User: The target is an AbrB-family looped-hinge helix DNA binding domain-containing protein from Halobacillus.

Target sequence: MKQTQKTIDITRKSDFNMPVKWRRKLQIEDGMRVVFKVENNDIVIKPASNKTLDVMSTVGRKGLIYLPKEIRTYFEQKGLKSFHIDIEEVEKAMILTPLKE

Starting antibody Fv, numbered sequentially along each chain: VH: EVQLVESGGGLVQPGGSLRLSCVASGLTFSSSMMSWVRQAPGKGLEWVSAIKGYEGDTYYSDSVKGRFTISRDSSMNTLYLQMDSLRVEDTAVYFCARERHILNLLTGGGSAYIDYWGQGTLVTVSS VL: QSVVTQPPSVSAAPGQKVTISCSGGSFVSRNSGFSWYQQLPGTAPKLLIYDSNKRPSGIPDRFSGSKSGTSATLDITGLQTGDEADYYCGTLDSSLNTLVFGGGTKLTVL

Predicted structure:
């Protein structure tokens, strides 16, 4: 099941909370760093590795994840604002996939 | 384990048609870009065509544009290449591939590469 | 016209180091990463290096890559006879936004 009922409009909101169930599956805790990459218009969010030059955010209380300005600006310029939010357990990632129109 | 298995190669005459198939397993297909890369006998690698997993946008090299059609059946994890108006120059081993395009917005760097290759299927176009 | 240039052949003795170059010219962005592939005789290519200097799991560290502007280098140290293969670089063509390969380099281990 790739898509979830959970969505975000990145032009209206710059953060979201990761549910406890997802935090357990991804082994992500408050205070950890996550990195952001773009693959095929998806936003891929993973725990930070040792050495990285990536766009990052620190996970806040109750799993709060702030979408960095670089990410929001890139997709706003492409006209993509609404995303479905889901997880990929094998690669330990959260995937934000654009909604069609 | 990721596997890409091509089929459908064979001998055809110039002007003929052939359809290649590639069954993928062990992949997370939703974010994948799937592609075909060919290699003429004794020659190098040539990128041919690609299709994005989720939105289905298609891309073609100039050498095949208008003659080849890439498509997929997402329910079957199967990639296709319909080859029409075949020419002797299209003789090659055709590889199914998983292609990745990754952009790092901090550095502005982009990366495109193939991390999984099939074994290839031979297409021979000869009169 | 996307021309990615590699030397047609290189050679060295077992245990030695060899360097294979890849030059992208004006059609490769200075920010583009490079990939490298090994093709053993009669087999499909295999990814050795992605994003210019990263190795996938299972690739030994005697294979290393680097990048300078629109050019890249693959270094192979401790050469083994099993390294005898064709090597291709790949990168993003900035005008077409598609993957483009170099012409390939045949490595002979003498």
């Amino acid at each position: 099941m790739k898509q979830t009922q959970k969505t975000i409009d990145i032009t209206r909101k710059s953060d979201f909370n990761m549910p406890v169930k997802w935090r357990r599956k991804l082994q992500i805790e408050d205070g950890m760093r996550v990195v952001f990459k773009v693959e095929n218009n998806d936003i891929v969010i993973k725990p930070a590795s040792n050495k990285t030059l990536d766009v990052m955010s620190t996970v806040g209380r109750k799993g709060l994840i702030y979408l960095p300005k670089e990410i929001r600006t890139y997709f706003e310029q492409k006209g993509l604002k609404s995303f479905h939010i889901d997880i990929e357990e094998v690669e330990k990632a959260m995937i934000l996939t654009p909604l069609k129109e | 384990e990721v596997q890409l298995v091509e089929s459908g190669g064979g001998l055809v005459q110039p002007g003929g048609s052939l359809r290649l198939s590639c069954v993928a397993s062990g992949l997370t297909f939703s974010s994948s870009m799937m592609s075909w890369v060919r290699q003429a006998p004794g020659k190098g690698l040539e990128w041919v065509s690609a299709i994005k997993g989720y939105e289905g946008d298609t891309y073609y090299s100039d050498s095949v544009k208008g003659r080849f059609t890439i498509s997929r059946d997402s329910s079957m994890n199967t990639l296709y290449l319909q080859m029409d108006s075949l020419r002797v120059e299209d003789t090659a081993v055709y590889f199914c591939a998983r292609e990745r395009h990754i952009l790092n917005l901090l550095t502005g760097g982009g990366s495109a590469y193939i991390d999984y290759w099939g074994q290839g299927t031979l297409v021979t176009v000869s009169s | 016209q996307s021309v990615v240039t590699q030397p047609p052949s290189v050679s060295a003795a077992p245990g030695q180091k060899v360097t294979i170059s890849c030059s992208g010219g004006s059609f490769v962005s200075r920010n583009s990463g490079f990939s490298w592939y090994q093709q053993l005789p009669g087999t499909a290519p295999k990814l050795l290096i992605y994003d210019s200097n990263k190795r996938p799991s299972g690739i030994p560290d005697r294979f290393s890559g680097s990048k300078s502007g629109t050019s890249a280098t693959l270094d192979i140290t401790g050469l083994q006879t099993g390294d005898e293969a064709d090597y291709y670089c790949g990168t993003l063509d900035s005008s077409l936004n598609t993957l483009v390969f170099g012409g390939g380099t045949k490595l002979t281990v003498l």

Advisor: All structures here are computed rather than measured, and each binding change reflects how a structure prediction model rates that variant's interface.

User: What does VH L105F do?

Advisor: Leu105, in CDR-H3, sits against the target's Val38, Glu70, Ile71 and Tyr74. The variant scores below the starting design, and no reliable binding arrangement emerges. An aromatic ring may be too bulky for this largely hydrophobic patch.

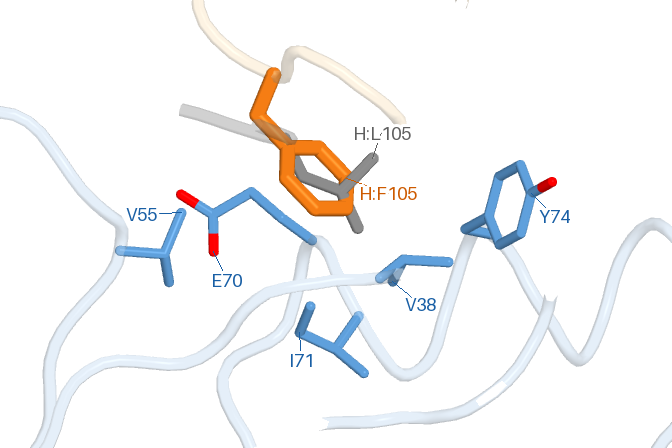
VH L105F near target Val38, Ile71 and Tyr74, with the old side chain gray, the new one orange and target residues blue. These views use one predicted model apiece and draw its polar contacts as dashes; some don't hold up in repeat predictions, and the text doesn't count them.

User: And VH L105M?

Advisor: This replaces the same leucine with a flexible, unbranched chain. It is predicted to be strongly deleterious, again leaving the placement uncertain. Hydrophobicity alone seems insufficient, so leucine's shape probably matters.

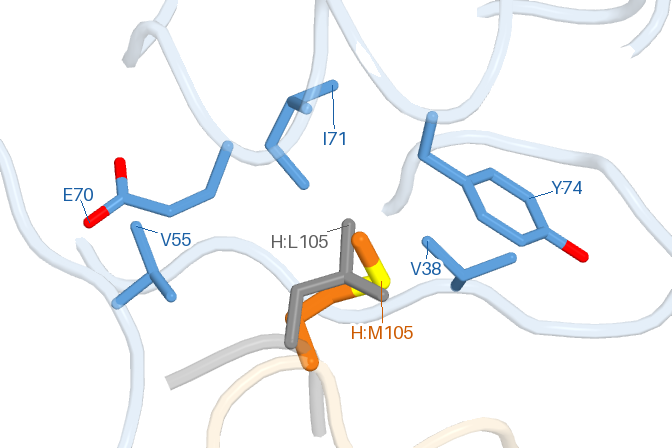
VH L105M near target Val38, Ile71 and Tyr74.

User: What about VH S31V?

Advisor: Ser31, in CDR-H1, only grazes the target's Asn40 and Asp42. The mutation is predicted to be neutral. Valine meets target Glu88 and Ile95, and contacts appear elsewhere, including a salt bridge from VH Arg98 to target Glu91. These bring no net gain, so the starting design remains the parent.

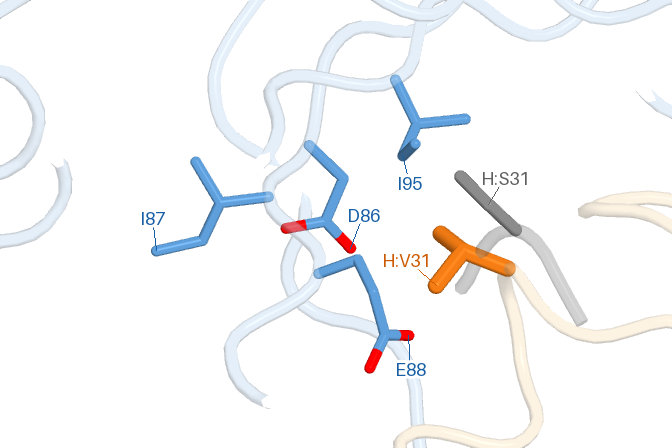
VH S31V near target Glu88 and Ile95, with the old binder laid onto the new pose.

User: How does VH Y54R fare?

Advisor: Tyr54, in CDR-H2, rests against target Thr97. This variant scores above the parent and takes its place. Arginine hydrogen-bonds to Thr97, and its positive charge plausibly suits a neighborhood containing the target's Asp42 and Asp86.

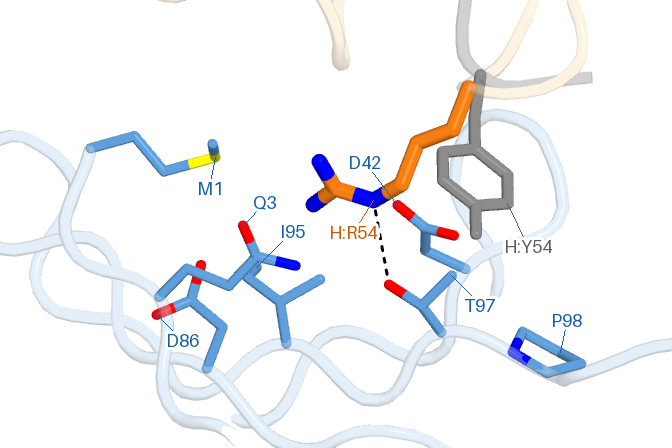
VH Y54R near target Asp42, Asp86 and Thr97.

User: What happens with VH L105I?

Advisor: Leu105 contacts target Val38, Glu70, Ile71 and Tyr74. Substituting its isomer is expected to hurt. Isoleucine trades Val38 for Val55, while VH Ile102 loses target Lys37 and VH Asn104 loses its bond to the target's Leu53 backbone. Despite added contacts from the other VH loops, branching nearer the backbone seems to seat CDR-H3 less well.

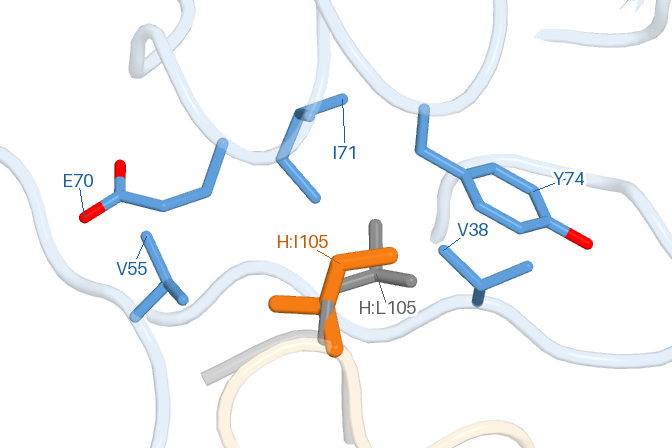
VH L105I near target Val38, Val55, Ile71 and Tyr74.

User: And VH S31A/K52G/I102V?

Advisor: Ser31 brushes target Asn40, Lys52 lies against it, and Ile102 contacts target Lys37 and Glu39. Together the mutations score below the parent. Ala31 and Val102 keep those partners, but Gly52 has no lasting contact. Losing the lysine may contribute, though its effect is not isolated.

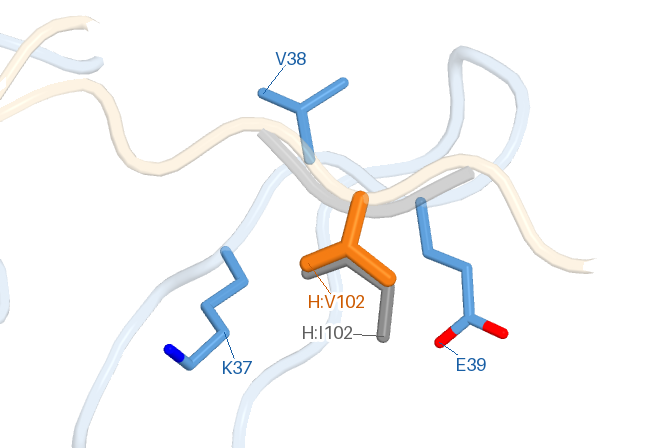
VH I102V near target Lys37, Val38 and Glu39.

User: What does VH L106I do?

Advisor: In this parent, Leu106 covers the target's Leu53, Asp54 and Val55. The swap is predicted to be deleterious. Isoleucine loses Leu53 here, although VH Met33 gains contact with target Asn40. Leucine's shape probably fits this stretch better.

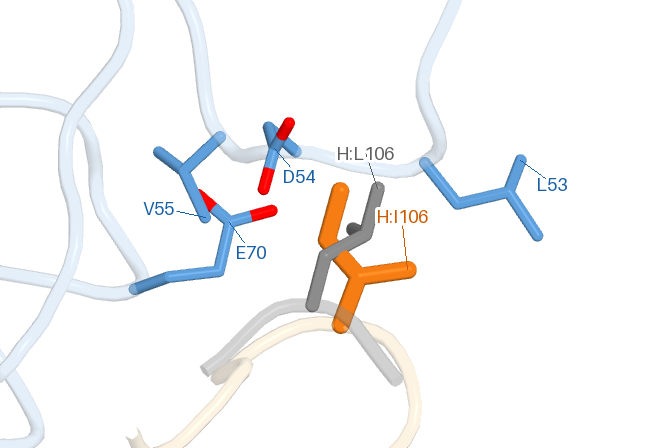
VH L106I near target Leu53, Asp54 and Val55.

User: How about VH L103V?

Advisor: Leu103 forms a backbone-to-backbone hydrogen bond with target Val38. Valine scores below the parent. The bond survives, so the contacts do not explain the drop.

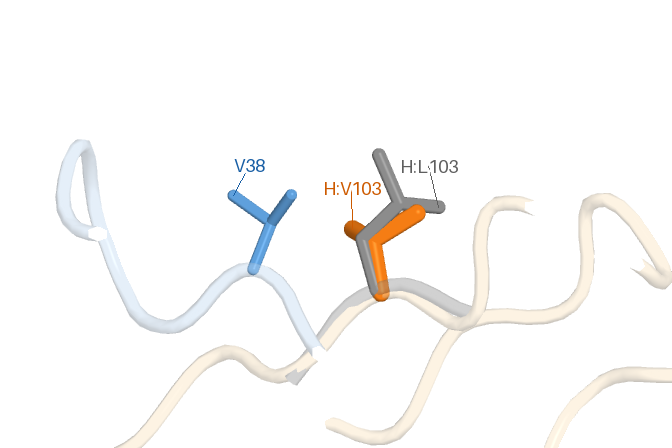
VH L103V near target Val38.

User: And VH M33R?

Advisor: Met33, in CDR-H1, has only slight contact with target Asn40. Arginine is expected to help, and this variant becomes the parent. Its own contact remains slight, while VH Arg100 now lies against target Glu39. Extra positive charge may complement this acidic surface, but direct contacts explain little.

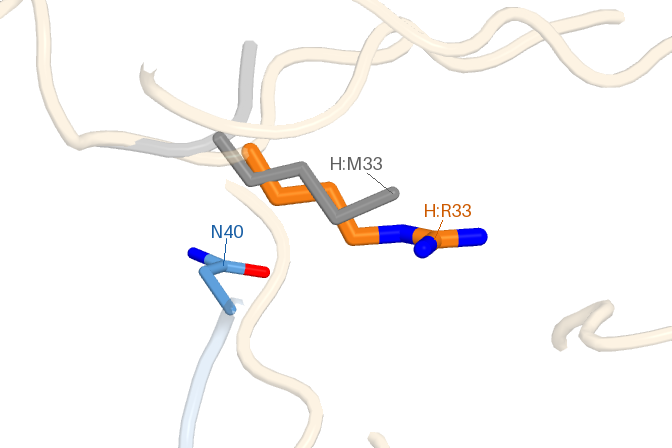
VH M33R near target Asn40.

User: What happens with VH E55Y?

Advisor: Glu55, in CDR-H2, hydrogen-bonds to target Asn41. The variant scores below the parent. Tyrosine bonds instead to target His84 and the backbone of Pro98 and Lys100, and leans on Leu99 and Lys100. Meanwhile, the VH Ser31 backbone loses its bond to target Asn40. The new contacts may draw the binder away from a more useful site.

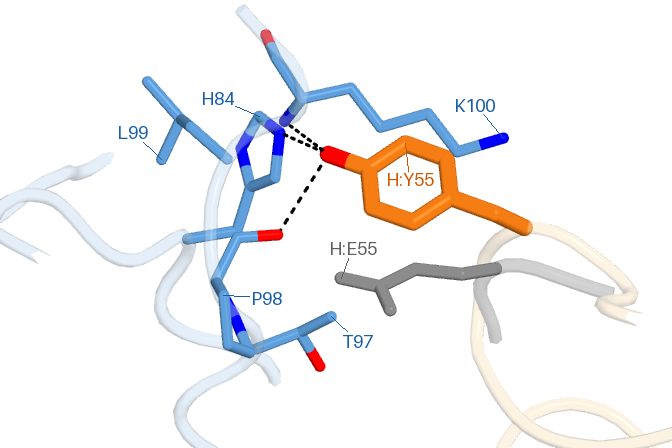
VH E55Y near target His84, Pro98, Leu99 and Lys100, with the old binder laid onto the new pose.

User: What about VH G53Q/E55Q with VL K54R?

Advisor: VH Gly53 skims target Asn40, VH Glu55 bonds to target Asn41, and VL Lys54 has no consistent target contact. The combination is predicted to be beneficial and is carried forward. Gln55 bonds to the target's Asn40 backbone, Gln53 makes no stable contact, and VL Arg54 just reaches target Lys51. VH Phe29 also settles against target Glu88, Glu91 and Ile95. Removing a negative charge may suit this acidic face, but no single mutation can be credited.

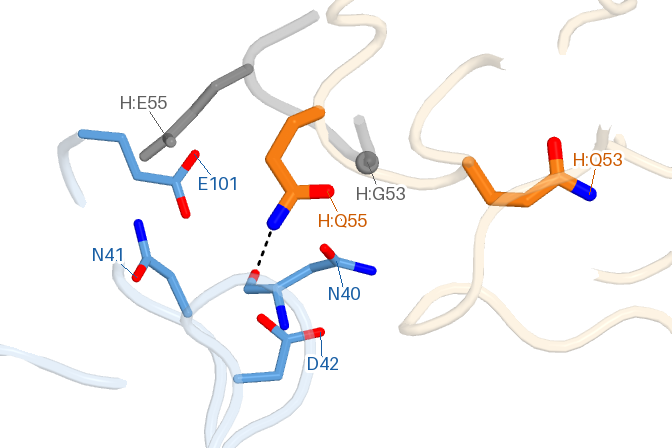
VH G53Q/E55Q near target Asn40, Asn41, Asp42 and Glu101.

User: How does VH S31T/R100I/L105F fare?

Advisor: Ser31 now contacts target Glu39 and hydrogen-bonds to Asn40 and Asp42. Arg100 forms salt bridges with target Glu39 and Glu91, and Leu105 meets target Val38, Ile71 and Tyr74. This variant scores far below the parent, with no dependable placement. L105F was already unfavorable alone, and removing Arg100's charge probably adds to the cost.

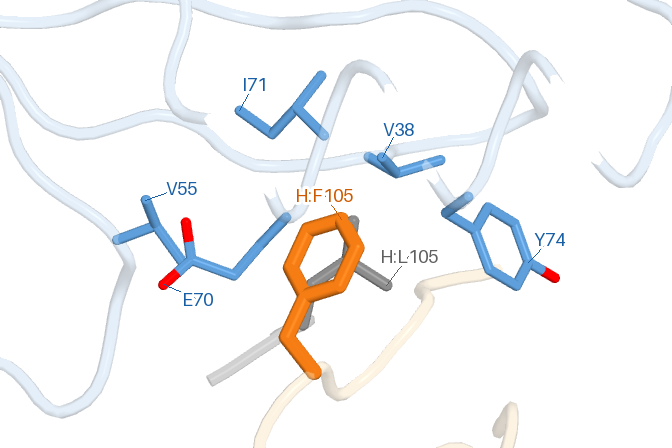
VH L105F near target Val38, Ile71 and Tyr74.

User: And VH F29Y?

Advisor: Phe29 lies against target Glu88, Glu91 and Ile95. Adding a hydroxyl is predicted to be neutral, so the parent stays. Tyrosine keeps those contacts and bonds to target Glu39, and VH Thr28 bonds to target Glu88. The loss of VH Arg54's salt bridge to target Glu101 may offset these gains.

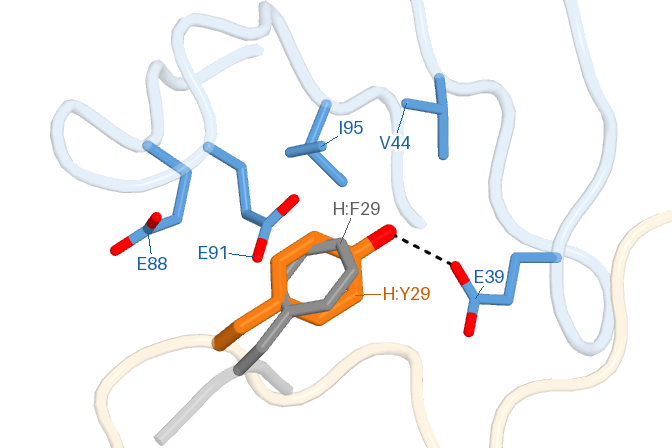
VH F29Y near target Glu39, Glu88, Glu91 and Ile95.

User: What does VH S32H do?

Advisor: Ser32 lightly contacts target Glu39 and Asn40. The variant scores about level with the parent and is not kept. Histidine stays equally peripheral. VH Thr28 gains a bond to target Glu88, while VH Arg98 and Arg100 lose their salt bridges to target Glu91, suggesting that those bridges are not essential.

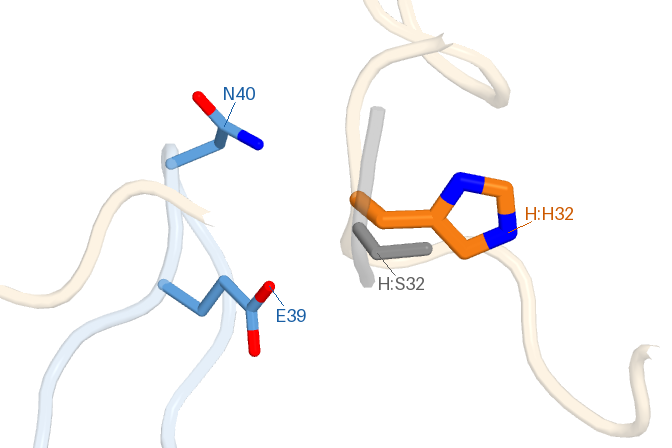
VH S32H near target Glu39 and Asn40.

User: What about VH G26V/S31H/L106I?

Advisor: Gly26 grazes target Val90, Ser31 engages target Glu39, Asn40 and Asp42, and Leu106 contacts target Leu53 and Asp54. The set is expected to hurt. Val26 has no lasting contact. His31 keeps the backbone bond to Asn40 and reaches target Ile95, but loses Glu39 and the hydrogen bond to Asp42. Ile106 keeps both partners and adds target Val55. L106I was unfavorable alone and may contribute, as may the lost hydrogen bond.

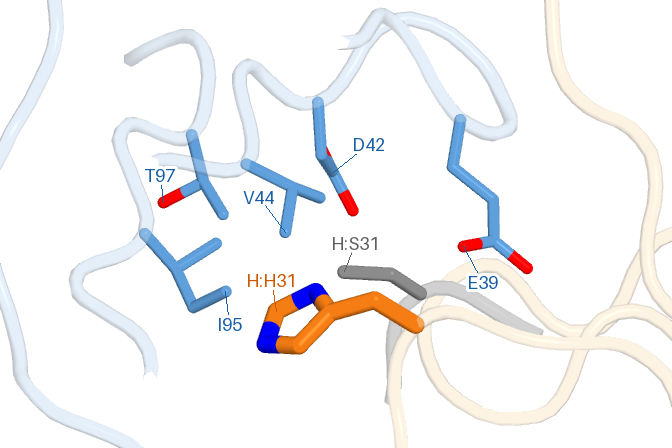
VH S31H near target Glu39, Asp42 and Ile95.

User: And VH F29H/S30L/L105Q?

Advisor: Phe29 contacts target Glu88, Glu91 and Ile95, Ser30 brushes target Asp42, and Leu105 sits against target Val38, Ile71 and Tyr74. The prediction is strongly deleterious, and the binder shifts position. His29's backbone bonds to Glu91, Leu30 meets target Met1 and Glu88, and Gln105 bonds to the target's Phe36 backbone and touches Val55. VH Arg54 and Gln55 also change partners, giving up target Thr97, Glu101 and Asn40. A polar group probably suits the leucine's patch poorly, though all three mutations could contribute.

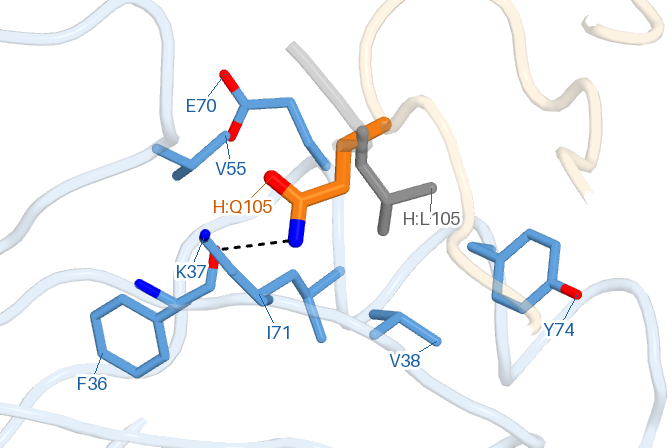
VH L105Q near target Phe36, Val38, Val55, Ile71 and Tyr74.

User: Which design comes out best overall?

Advisor: The one carrying VH M33R/G53Q/Y54R/E55Q and VL K54R. It scores far above the start, with a confidently predicted interface.

Its sequence is: VH: EVQLVESGGGLVQPGGSLRLSCVASGLTFSSSRMSWVRQAPGKGLEWVSAIKQRQGDTYYSDSVKGRFTISRDSSMNTLYLQMDSLRVEDTAVYFCARERHILNLLTGGGSAYIDYWGQGTLVTVSS VL: QSVVTQPPSVSAAPGQKVTISCSGGSFVSRNSGFSWYQQLPGTAPKLLIYDSNRRPSGIPDRFSGSKSGTSATLDITGLQTGDEADYYCGTLDSSLNTLVFGGGTKLTVL

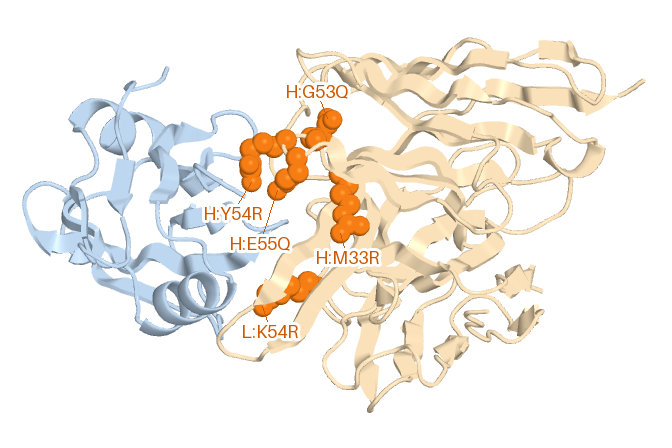
The final complex, with the target pale blue, the binder pale orange and side chains that differ from the start as orange spheres.

User: What does this target want from a binder?

Advisor: The predictions favor a closely fitted, mostly hydrophobic CDR-H3. VH position 105 needs leucine against target Val38, Ile71 and Tyr74. Leucine is also preferred at VH 103, whose backbone pairs with target Val38, and at VH 106, beside target Leu53 and Asp54. VH Ile102 covers target Lys37 and Glu39, and VH Asn104 hydrogen-bonds to target Leu53 and Asp54.

Around this core, they favor positive and polar side chains. In the final model, VH Arg54 pairs with target Asp42 and Glu101, VH Arg100 with Glu39 and Glu91, and VH Arg98 with Glu91. VH Ser31, Arg33, Lys52 and Gln55 gather around target Asn40. At VH 29, either phenylalanine or tyrosine suits target Glu88, Glu91 and Ile95.

They disfavor replacing the CDR-H3 leucines, even with similar hydrophobic residues, and putting tyrosine at VH 55. Extra contacts alone do not reliably improve predicted binding.